# A Small Binder on a Pilus Formation Protein: Reading the Interface One Substitution at a Time

Our target was the N-terminal domain of a pilus formation protein from Burkholderiales, a group of bacteria. Pili are the hair-like fibres that many bacteria carry on their surface. Everything I describe, the structures as well as the effects on binding, was computed; none of it was measured at the bench.

Here are the two chains. Residues are numbered sequentially along each.

Target: MLAFGAPAGAQVGVRNFPSDALRATMVVVQPPEIRMDGRTMRLSPGARIFGTTNTVVLSASLVGQELTVNFVADGLGHAHQVWILTPAEAAEKRPRAGDQRNWRTSADGAN

Starting binder: SMSLLEWLRFLAQQLIDLVDEETFREIMRELYRKQREYIRKNFGDVSEEQFDRVAKEAFREVKEERAQ

In silico complex, binder last:
């Protein structure tokens, strides 16, 4: 006499993100040019930016704002999917774009 | 620097699979009204009518490219 009920698992408004998505502070400079953690990057053609309600947000509407995001880059290193995070979503710890550079640091220390 | 047409084509690429032409132009009109100073700084004095005409052209060009 065992009943199995699925736990009410999903919090409303907390999205699942790809496991390879990275955290950054994004600034839209002039589409397609953005910065992620202060480093120049580009949005891919057709890149999607999702707001906190998971609706598509136009990149040009975001010019000059600092936004906490999770993002996935394409094979050319352009941001292809970007999610503007709620505070609850930002509480999740996730690797940052800058942390990816740290493991590749050259020992010569040039520049 | 990007021309206005090149810039609006990039924005159309972001929305091409989500909206029709009429909706894209409505979004671009709203963008123009909210971002007049940014647009003037980057593209010069462009009237709302001129902006809308280039937005229509940009959307149609992207649509035609996707059809091929």
């Amino acid at each position: 006499m065992l009943a199995f009920g699925a736990p009410a698992g999903a919090q409303v408004g907390v999205r699942n993100f790809p496991s390879d998505a990275l955290r950054a502070t994004m600034v839209v400079v002039q589409p397609p040019e953005i910065r992620m953690d202060g480093r120049t990057m580009r949005l891919s053609p057709g890149a999607r930016i999702f707001g906190t309600t998971n609706t598509v947000v136009l990149s040009a509407s975001l010019v000059g704002q600092e936004l906490t995001v999770n993002f996935v880059a394409d094979g050319l290193g352009h941001a292809h999917q970007v999610w503007i995070l709620t505070p609850a979503e930002a509480a999740e710890k996730r690797p940052r774009a800058g942390d990816q550079r740290n493991w590749r640091t050259s020992a010569d220390g040039a520049n | 620097s990007m021309s206005l047409l090149e810039w609006l084509r990039f924005l159309a690429q972001q929305l091409i699979d989500l909206v029709d032409e009429e909706t894209f132009r409505e979004i671009m009109r709203e963008l123009y009204r909210k971002q007049r100073e940014y647009i003037r700084k980057n593209f010069g004095d462009v009237s709302e009518e001129q902006f809308d005409r280039v937005a229509k052209e940009a959307f149609r060009e992207v649509k035609e490219e996707r059809a091929q």

The site on the target was mostly loop. It ran through glutamine 30, proline 31 and proline 32, then a stretch from leucine 43 to arginine 48, and then valine 56 to leucine 58, ending in a short helical turn of serine 59, alanine 60 and serine 61. It was largely greasy, with exposed backbone and a few polar groups around it.

The binder was a 68-residue bundle of three helices. Helix 1 did most of the work in the starting model. Its Trp7, Phe10, Leu11 and Leu15 faced the greasy patches, while Gln14 hydrogen-bonded to the target's Ser59 and to the backbone of Ala47. Met2 and Leu18 sat in the loops on either side of that helix. Met28 and Leu31 contributed from helix 2, and Tyr38 from helix 3.

Each mutant was built on the best design so far, which I will call the incumbent, and was compared with it.

## The prolines and leucine 58

The first mutant carried two substitutions in helix 1: phenylalanine 10 to tyrosine and leucine 15 to aspartate. Phe10 had nestled against the target's Pro31, Pro32 and Leu43, and Leu15 had covered its Leu58. Carrying both changes, the binder was predicted to be strongly impaired in binding relative to the incumbent, which stayed as it was. The model could no longer settle on a placement for the new side chains. A likely contributor was aspartate's negative charge opposite greasy Leu58, but the pair was tested together, so the tyrosine cannot be judged separately.

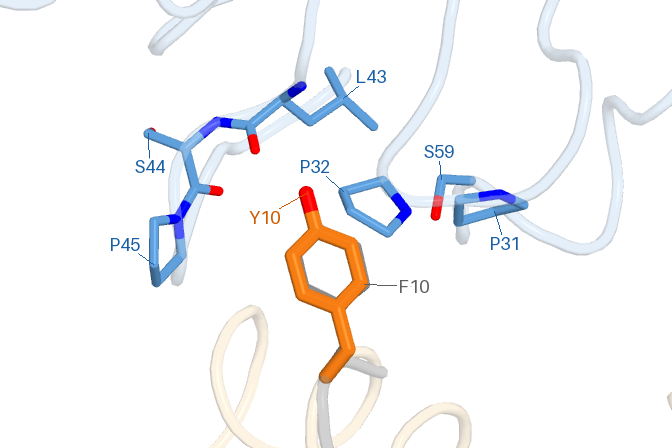
Phenylalanine 10 to tyrosine, with the old side chain in gray, the new one in orange and target residues Pro31, Pro32, Leu43, Ser44, Pro45 and Ser59 in blue, the mutant laid onto the earlier pose. In every panel, a dashed line is a polar contact in that particular model; some don't hold up in repeat predictions, and the text doesn't count them.

The second mutant also carried two: leucine 11 to glutamine in helix 1 and leucine 31 to lysine in helix 2. Leu11 had touched the target's Pro31, Leu58 and Ala60, and Leu31 had met Ala60 from the other helix. With these introduced, the predicted verdict for binding was severe impairment, and the incumbent was kept. Neither new residue had a reliable position in the model. Both substitutions put polar groups where greasy ones had been, which probably hurt, though this mutant alone could not divide the blame.

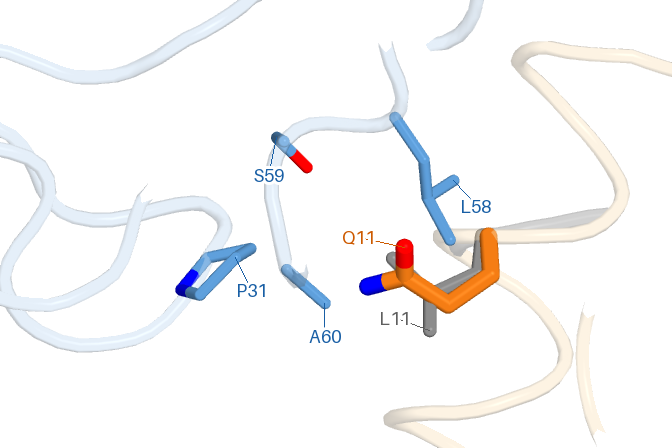
Leucine 11 to glutamine, laid onto the earlier pose, with target residues Pro31, Leu58, Ser59 and Ala60.

Next came isoleucine 27 to lysine, in helix 2. Ile27 had made only glancing contact with the target's Leu58. From what the model said, this substitution likely had no appreciable effect on binding, and the incumbent stayed in place. Lys27 held no lasting contact with the target, while the binder's Asn42 picked up a hydrogen bond to Gln30. The likely reading is that Ile27 had contributed little, so little was lost.

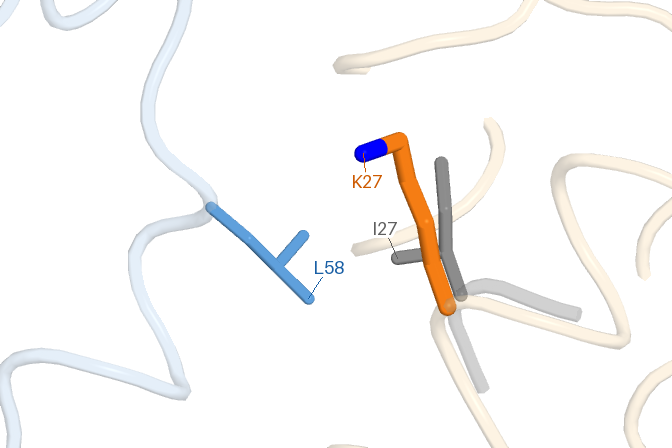
Isoleucine 27 to lysine, with target residue Leu58.

## Around alanine 60

The next mutant carried leucine 31 to lysine by itself. As before, the residue being replaced was the helix 2 leucine that lay against the target's Ala60. The binder was predicted to be strongly impaired in binding relative to the incumbent, which was retained. The model gave no trustworthy placement for Lys31. A charged side chain had replaced a greasy one against a small greasy residue, and that mismatch is the probable cause. It also shows that this substitution could have been enough to sink the earlier pair.

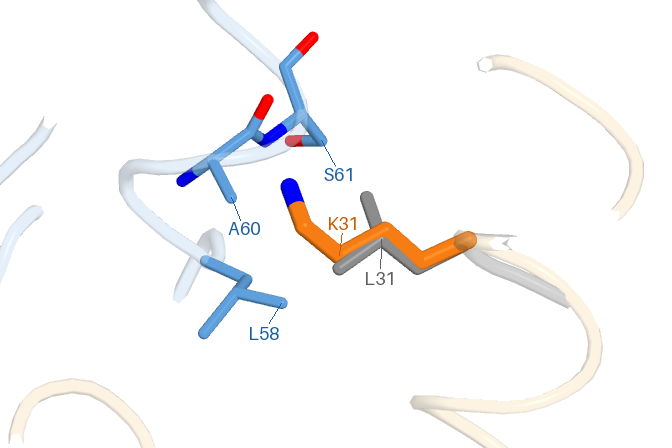
Leucine 31 to lysine, laid onto the earlier pose, with target residues Leu58, Ala60 and Ser61.

Then leucine 11 to isoleucine, a quiet change on paper. Leu11 still bridged the target's Pro31, Leu58 and Ala60. With isoleucine introduced, the expected verdict was again a large impairment, and the substitution was not carried forward. No dependable arrangement emerged for Ile11. The two side chains are equally greasy and equal in size, so neither property explains the drop. Their different branching may matter, but the contacts do not settle it.

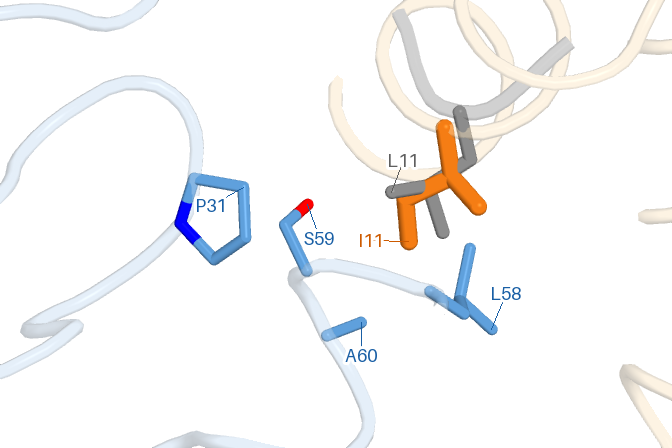
Leucine 11 to isoleucine, with target residues Pro31, Leu58, Ser59 and Ala60.

Back at position 10, the next substitution was phenylalanine 10 to arginine. The aromatic ring had been sitting among the target's Pro31, Pro32 and Leu43. From what the model said, arginine likely diminished binding, and by a wide margin, so Phe10 remained. Arg10 found no well-defined place. Presumably a long, charged side chain was a poor substitute for an aromatic ring in a greasy pocket.

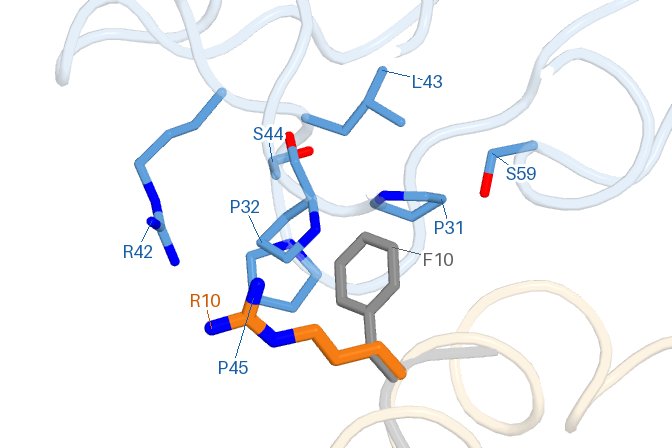
Phenylalanine 10 to arginine, laid onto the earlier pose, with target residues Pro31, Pro32, Arg42, Leu43, Ser44, Pro45 and Ser59.

The following mutant combined leucine 11 to methionine with glutamine 35 to alanine. Leu11 had the three contacts already described; Gln35, in a loop, had only brushed the target's Ala60 and Ser61. Carrying both, the binder was predicted to be about unchanged in binding relative to the incumbent, which was kept. Met11 reached the same three residues as Leu11, Ala35 held nothing steady, and Gln14 gained contact with Leu58. Methionine is flexible and greasy, so it probably filled the same role, though a small gain and a small loss could also have cancelled.

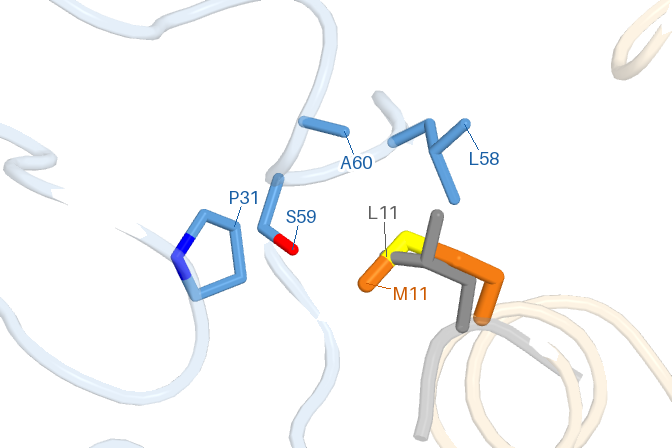
Leucine 11 to methionine, with target residues Pro31, Leu58, Ser59 and Ala60.

## Position 7 and the glutamine 30 edge

This mutant paired tryptophan 7 to phenylalanine, in helix 1, with asparagine 42 to arginine, in helix 3. Trp7 had rested on the target's Ala60, and Asn42 had lightly grazed its Gln30. With both introduced, the predicted verdict for binding was improvement, and the mutant became the new incumbent, with Phe7 and Arg42 carried forward. Phe7 now lay against Pro31 instead of Ala60. Arg42 covered Gln30, and its side chain hydrogen-bonded to the backbone of Pro31. Arginine's greater length and polarity plausibly helped at this edge, but the credit could not yet be divided.

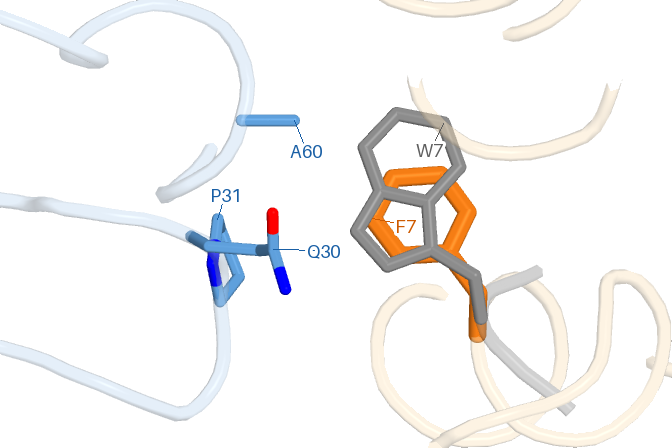
Tryptophan 7 to phenylalanine, with target residues Gln30, Pro31 and Ala60.

What if the charge at that edge were reversed? The next substitution was arginine 42 to glutamate, which put at risk the contact with the target's Gln30 and the hydrogen bond to the backbone of Pro31. From what the model said, it likely diminished binding, and Arg42 stayed. Glu42 still lay along Gln30 and hydrogen-bonded to it, but the link to Pro31 was gone. Losing that bond is the simplest explanation, and the result suggests that arginine suited this spot better than glutamate.

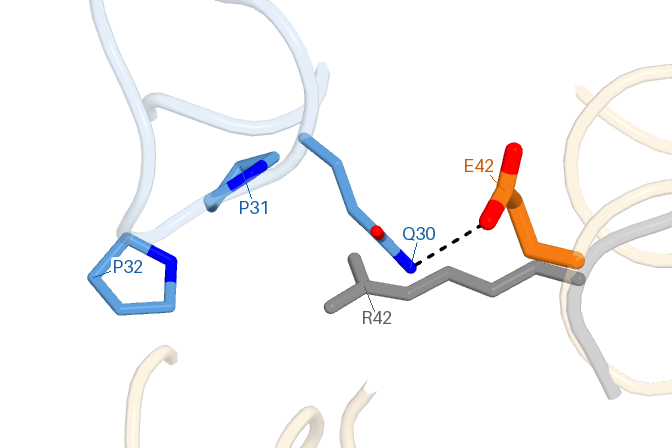
Arginine 42 to glutamate, with target residues Gln30, Pro31 and Pro32.

## The loop from proline 45 to arginine 48

Glutamine 13 to alanine came next, in helix 1. Gln13 had touched the target's Pro45, Gly46 and Arg48, all lightly. Carrying alanine, the binder was predicted to be impaired in binding relative to the incumbent, which held its place. Ala13 kept faint contact with Gly46 and Arg48 but lost Pro45, while the binder's Leu18 moved onto the target's Phe4. The shorter side chain probably left the loop less well covered.

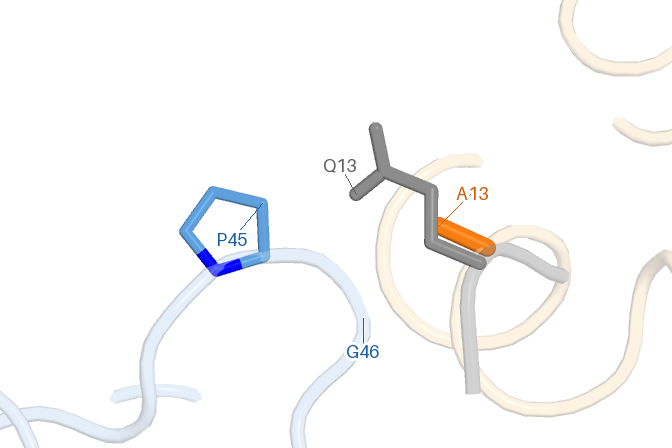
Glutamine 13 to alanine, with target residues Pro45 and Gly46.

The next mutant joined glutamine 14 to leucine with arginine 42 to glutamate. Gln14's side chain had hydrogen-bonded to Ser59 and to the backbone of Ala47, and its own backbone to Arg48; Arg42 had its contacts at Gln30 and Pro31. With both introduced, the expected verdict was heavy impairment, and neither was kept. The model offered no firm pose for either new side chain. The glutamate alone had looked less damaging than this, so leucine 14, which cannot hydrogen-bond through its side chain, probably added to the loss.

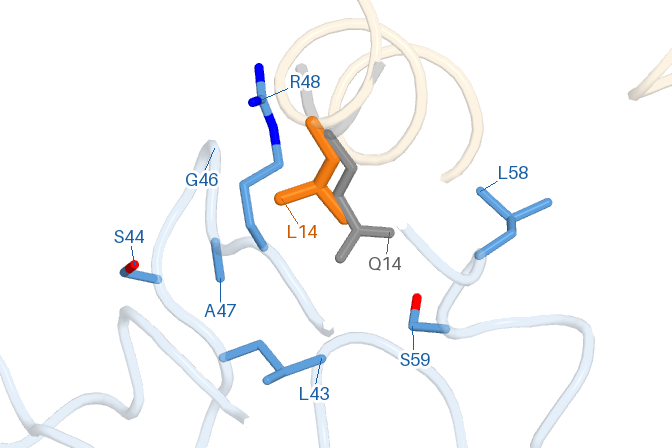
Glutamine 14 to leucine, laid onto the earlier pose, with target residues Leu43, Ser44, Gly46, Ala47, Arg48, Leu58 and Ser59.

Leucine 11 to valine followed. In this incumbent, Leu11 was in contact with the target's Leu58 and Ala60. From what the model said, the substitution likely diminished binding greatly, and Leu11 was retained. Val11 had no placement worth trusting. Valine is greasy but shorter than leucine, so it may simply have left part of the patch uncovered.

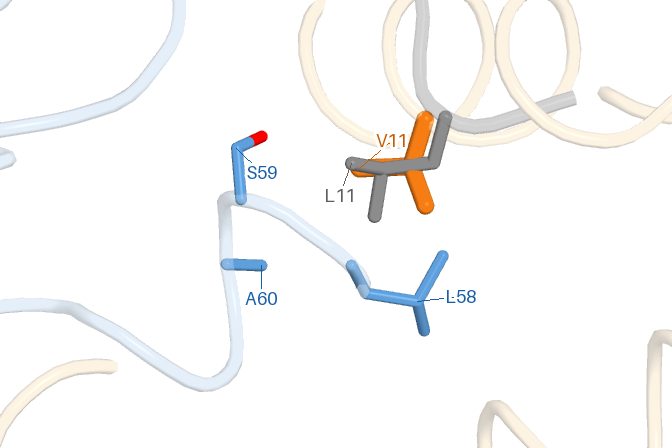
Leucine 11 to valine, with target residues Leu58, Ser59 and Ala60.

Another pair came next: leucine 15 to valine in helix 1 and leucine 18 to alanine in the loop after it. Leu15 had covered the target's Leu58, and Leu18 its Arg48 and Val56. Carrying both, the binder was predicted to be impaired in binding relative to the incumbent, which was unchanged. Val15 turned up against Phe4, Ala18 held no steady contact, and the binder's Asp17 formed a salt bridge with Arg48. That new bridge evidently did not compensate. Both side chains had shrunk, which likely cost greasy contact, but their shares cannot be separated.

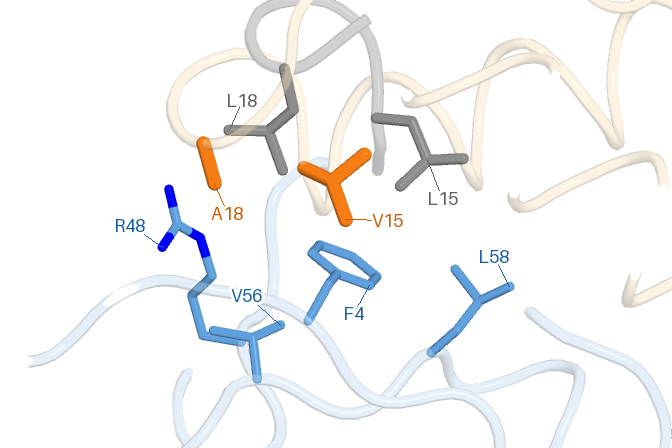
Leucine 15 to valine and leucine 18 to alanine, with target residues Phe4, Arg48, Val56 and Leu58.

## Proline 31 and proline 32 again

Position 7 returned with phenylalanine 7 to tyrosine. Phe7 had been lying against the target's Pro31. With tyrosine introduced, the predicted verdict for binding was improvement, and Tyr7 was carried forward in a new incumbent. Tyr7 kept the contact with Pro31. Elsewhere, Gln14 gained contact with Leu58 and a side-chain hydrogen bond to the backbone of Ser59. The aromatic ring was preserved, but the model showed no new bond from tyrosine to the target, so the source of the gain remains unclear.

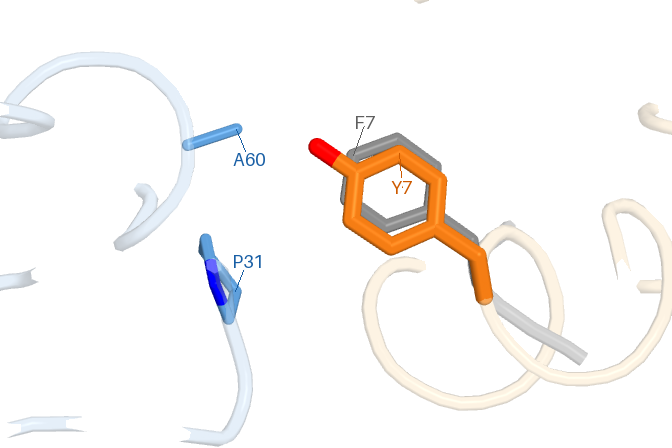
Phenylalanine 7 to tyrosine, with target residues Pro31 and Ala60.

The next mutant carried methionine 2 to glutamate and isoleucine 27 to arginine. Met2, near the start of the chain, had rested on the target's Pro32; Ile27 had only skimmed its Leu2 and Leu58. From what the model said, the pair likely diminished binding by a large amount, and both original residues stayed. Neither newcomer kept a stable contact. Since lysine at position 27 had earlier cost little, suspicion falls on the charged glutamate beside a greasy proline, but arginine 27 was never tested alone.

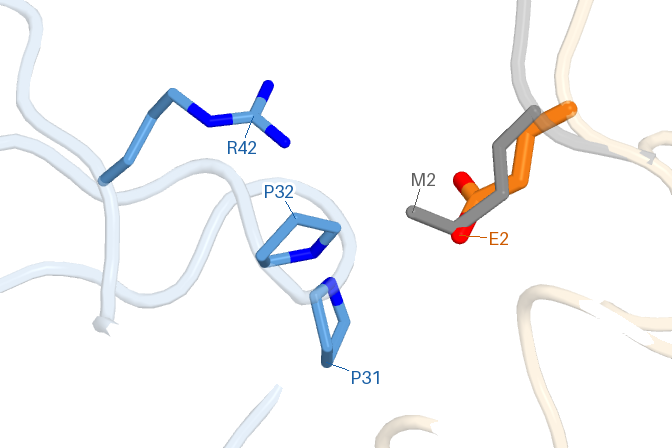
Methionine 2 to glutamate, with target residues Pro31, Pro32 and Arg42.

Then came tyrosine 7 to asparagine together with phenylalanine 10 to leucine. Tyr7 had contacted the target's Pro31, and Phe10 now touched Pro45 as well as Pro31, Pro32 and Leu43. Carrying both, the binder was predicted to be badly impaired in binding relative to the incumbent, which remained. Neither replacement could be placed with any assurance. Two aromatic rings had gone at once from the proline-rich surface, a plausible cause, though not one that can be assigned to either position.

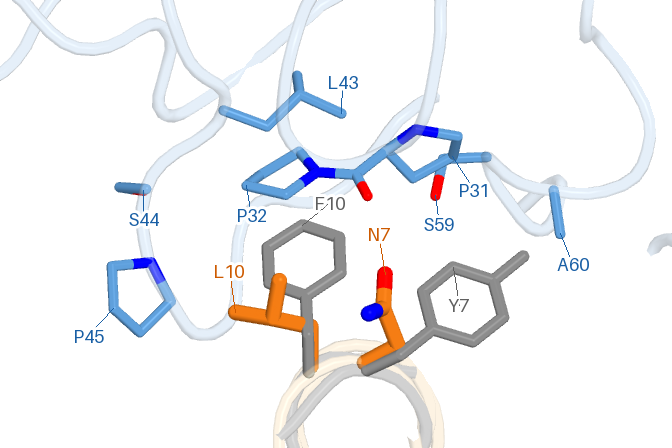
Tyrosine 7 to asparagine and phenylalanine 10 to leucine, laid onto the earlier pose, with target residues Pro31, Pro32, Leu43, Ser44, Pro45, Ser59 and Ala60.

## The serine 59 corner and its neighbors

Glutamine 14 to methionine was next. Gln14's side chain was by now hydrogen-bonded to Ser59 and to the backbones of Ala47 and Ser59, and it also touched Leu58; its own backbone bonded to Arg48. With methionine introduced, the predicted verdict was a large impairment, and Gln14 stayed. Met14 kept the backbone bond to Arg48 and leaned on Ile49 and Ser59, but the side-chain hydrogen bonds vanished, as did Gln13's contact with Pro45. Methionine is similar in length but cannot replace those polar links, which probably explains the loss.

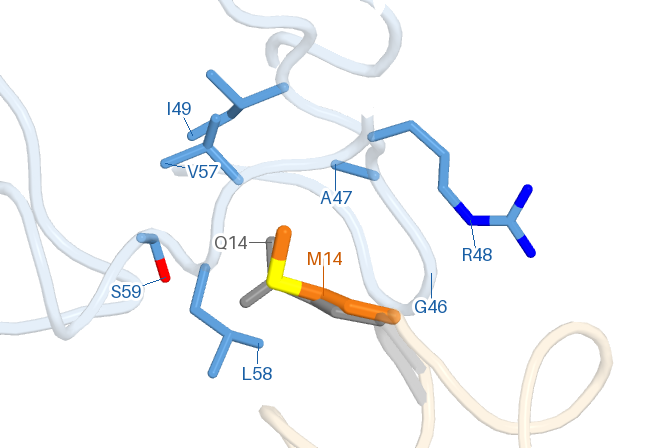
Glutamine 14 to methionine, with target residues Gly46, Ala47, Arg48, Ile49, Val57, Leu58 and Ser59.

Now phenylalanine 10 to leucine stood alone. Phe10 still had its four partners on the target: Pro31, Pro32, Leu43 and Pro45. From what the model said, the substitution likely diminished binding sharply, and Phe10 was kept. Leu10 held on to the two prolines at 31 and 32 but lost Leu43 and Pro45, and Gln14 lost its hydrogen bond to the backbone of Ala47. Leucine is greasy but smaller and not aromatic, so it probably could not span the pocket.

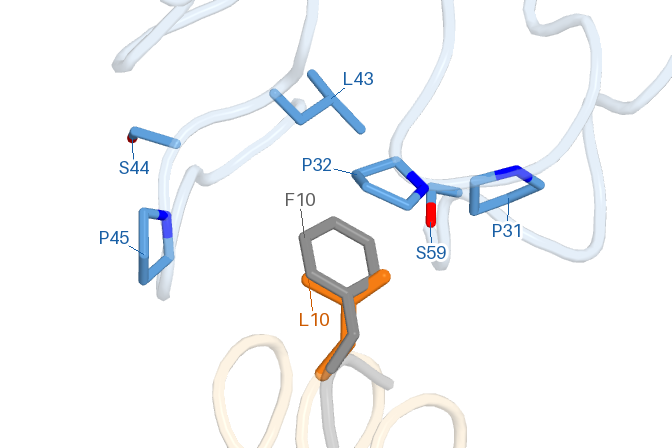
Phenylalanine 10 to leucine, with target residues Pro31, Pro32, Leu43, Ser44, Pro45 and Ser59.

Glutamine 14 to glutamate followed, at the same polar corner. The bonds at stake were those to Ser59, to the backbone of Ala47 and, through the binder's own backbone, to Arg48. Carrying glutamate, the binder was predicted to be greatly improved in binding relative to the incumbent, and it took over that role. Glu14 kept both side-chain hydrogen bonds at Ser59 and its backbone bond to Arg48, though it gave up Ala47. The backbone of Ile16 gained a bond to Arg48. Glutamate is close to glutamine in size but negatively charged, which may have strengthened the bonds at Ser59.

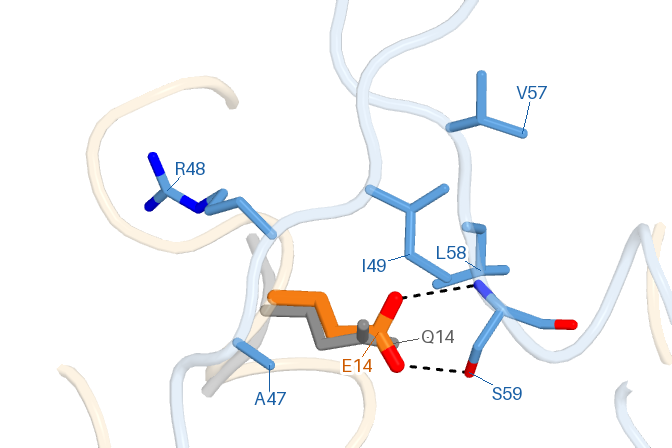
Glutamine 14 to glutamate, with target residues Ala47, Arg48, Ile49, Val57, Leu58 and Ser59.

That was the overall best. It differed from the starting binder by tyrosine 7, glutamate 14 and arginine 42, and was predicted to bind far better than the start.

Final binder: SMSLLEYLRFLAQELIDLVDEETFREIMRELYRKQREYIRKRFGDVSEEQFDRVAKEAFREVKEERAQ

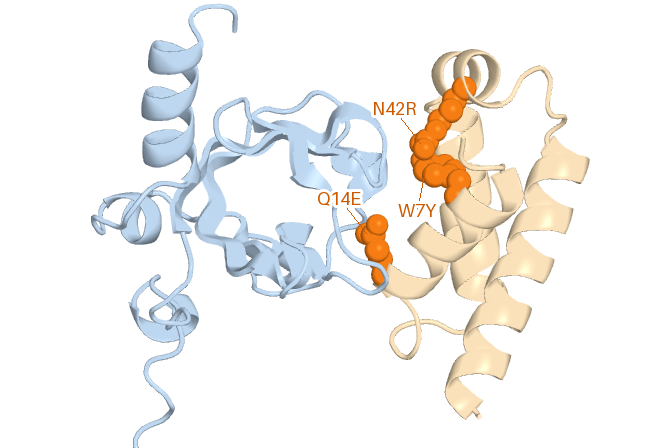
The whole final complex, with the target in pale blue, the binder in pale orange and the side chains that differ from the start as orange spheres.

## What this target wants from a binder

The predictions favored a greasy helix 1 with one well-placed polar residue. Position 10 carried much of the interface and wanted phenylalanine against Pro31, Pro32, Leu43 and Pro45: leucine and arginine each failed badly alone, while tyrosine was seen only beside a second change. Position 11 wanted leucine over Leu58 and Ala60. Methionine appeared tolerable, though it was tested with another change; isoleucine and valine did not. Position 31 favored leucine over lysine beside Ala60.

Position 14 needed a side chain that could hydrogen-bond at Ser59. Glutamate was favored over glutamine, and methionine was strongly disfavored, as was leucine in a paired test. At position 7, tyrosine was preferred to phenylalanine against Pro31. At position 42, arginine was preferred to glutamate, reaching Gln30 and the backbone of Pro31.

Other positions carry more doubt. Glutamine 13 seemed worth keeping over alanine. Met2, Leu15 and Leu18 appeared to want their greasy bulk, but they were changed only in pairs. Position 27 tolerated lysine and seems to matter little.

What to avoid, then, is charge against the greasy patches, trimming the side chains that cover them, and a purely greasy residue at the Ser59 corner. These are the preferences of a model, and whether any of these designs truly binds remains unknown.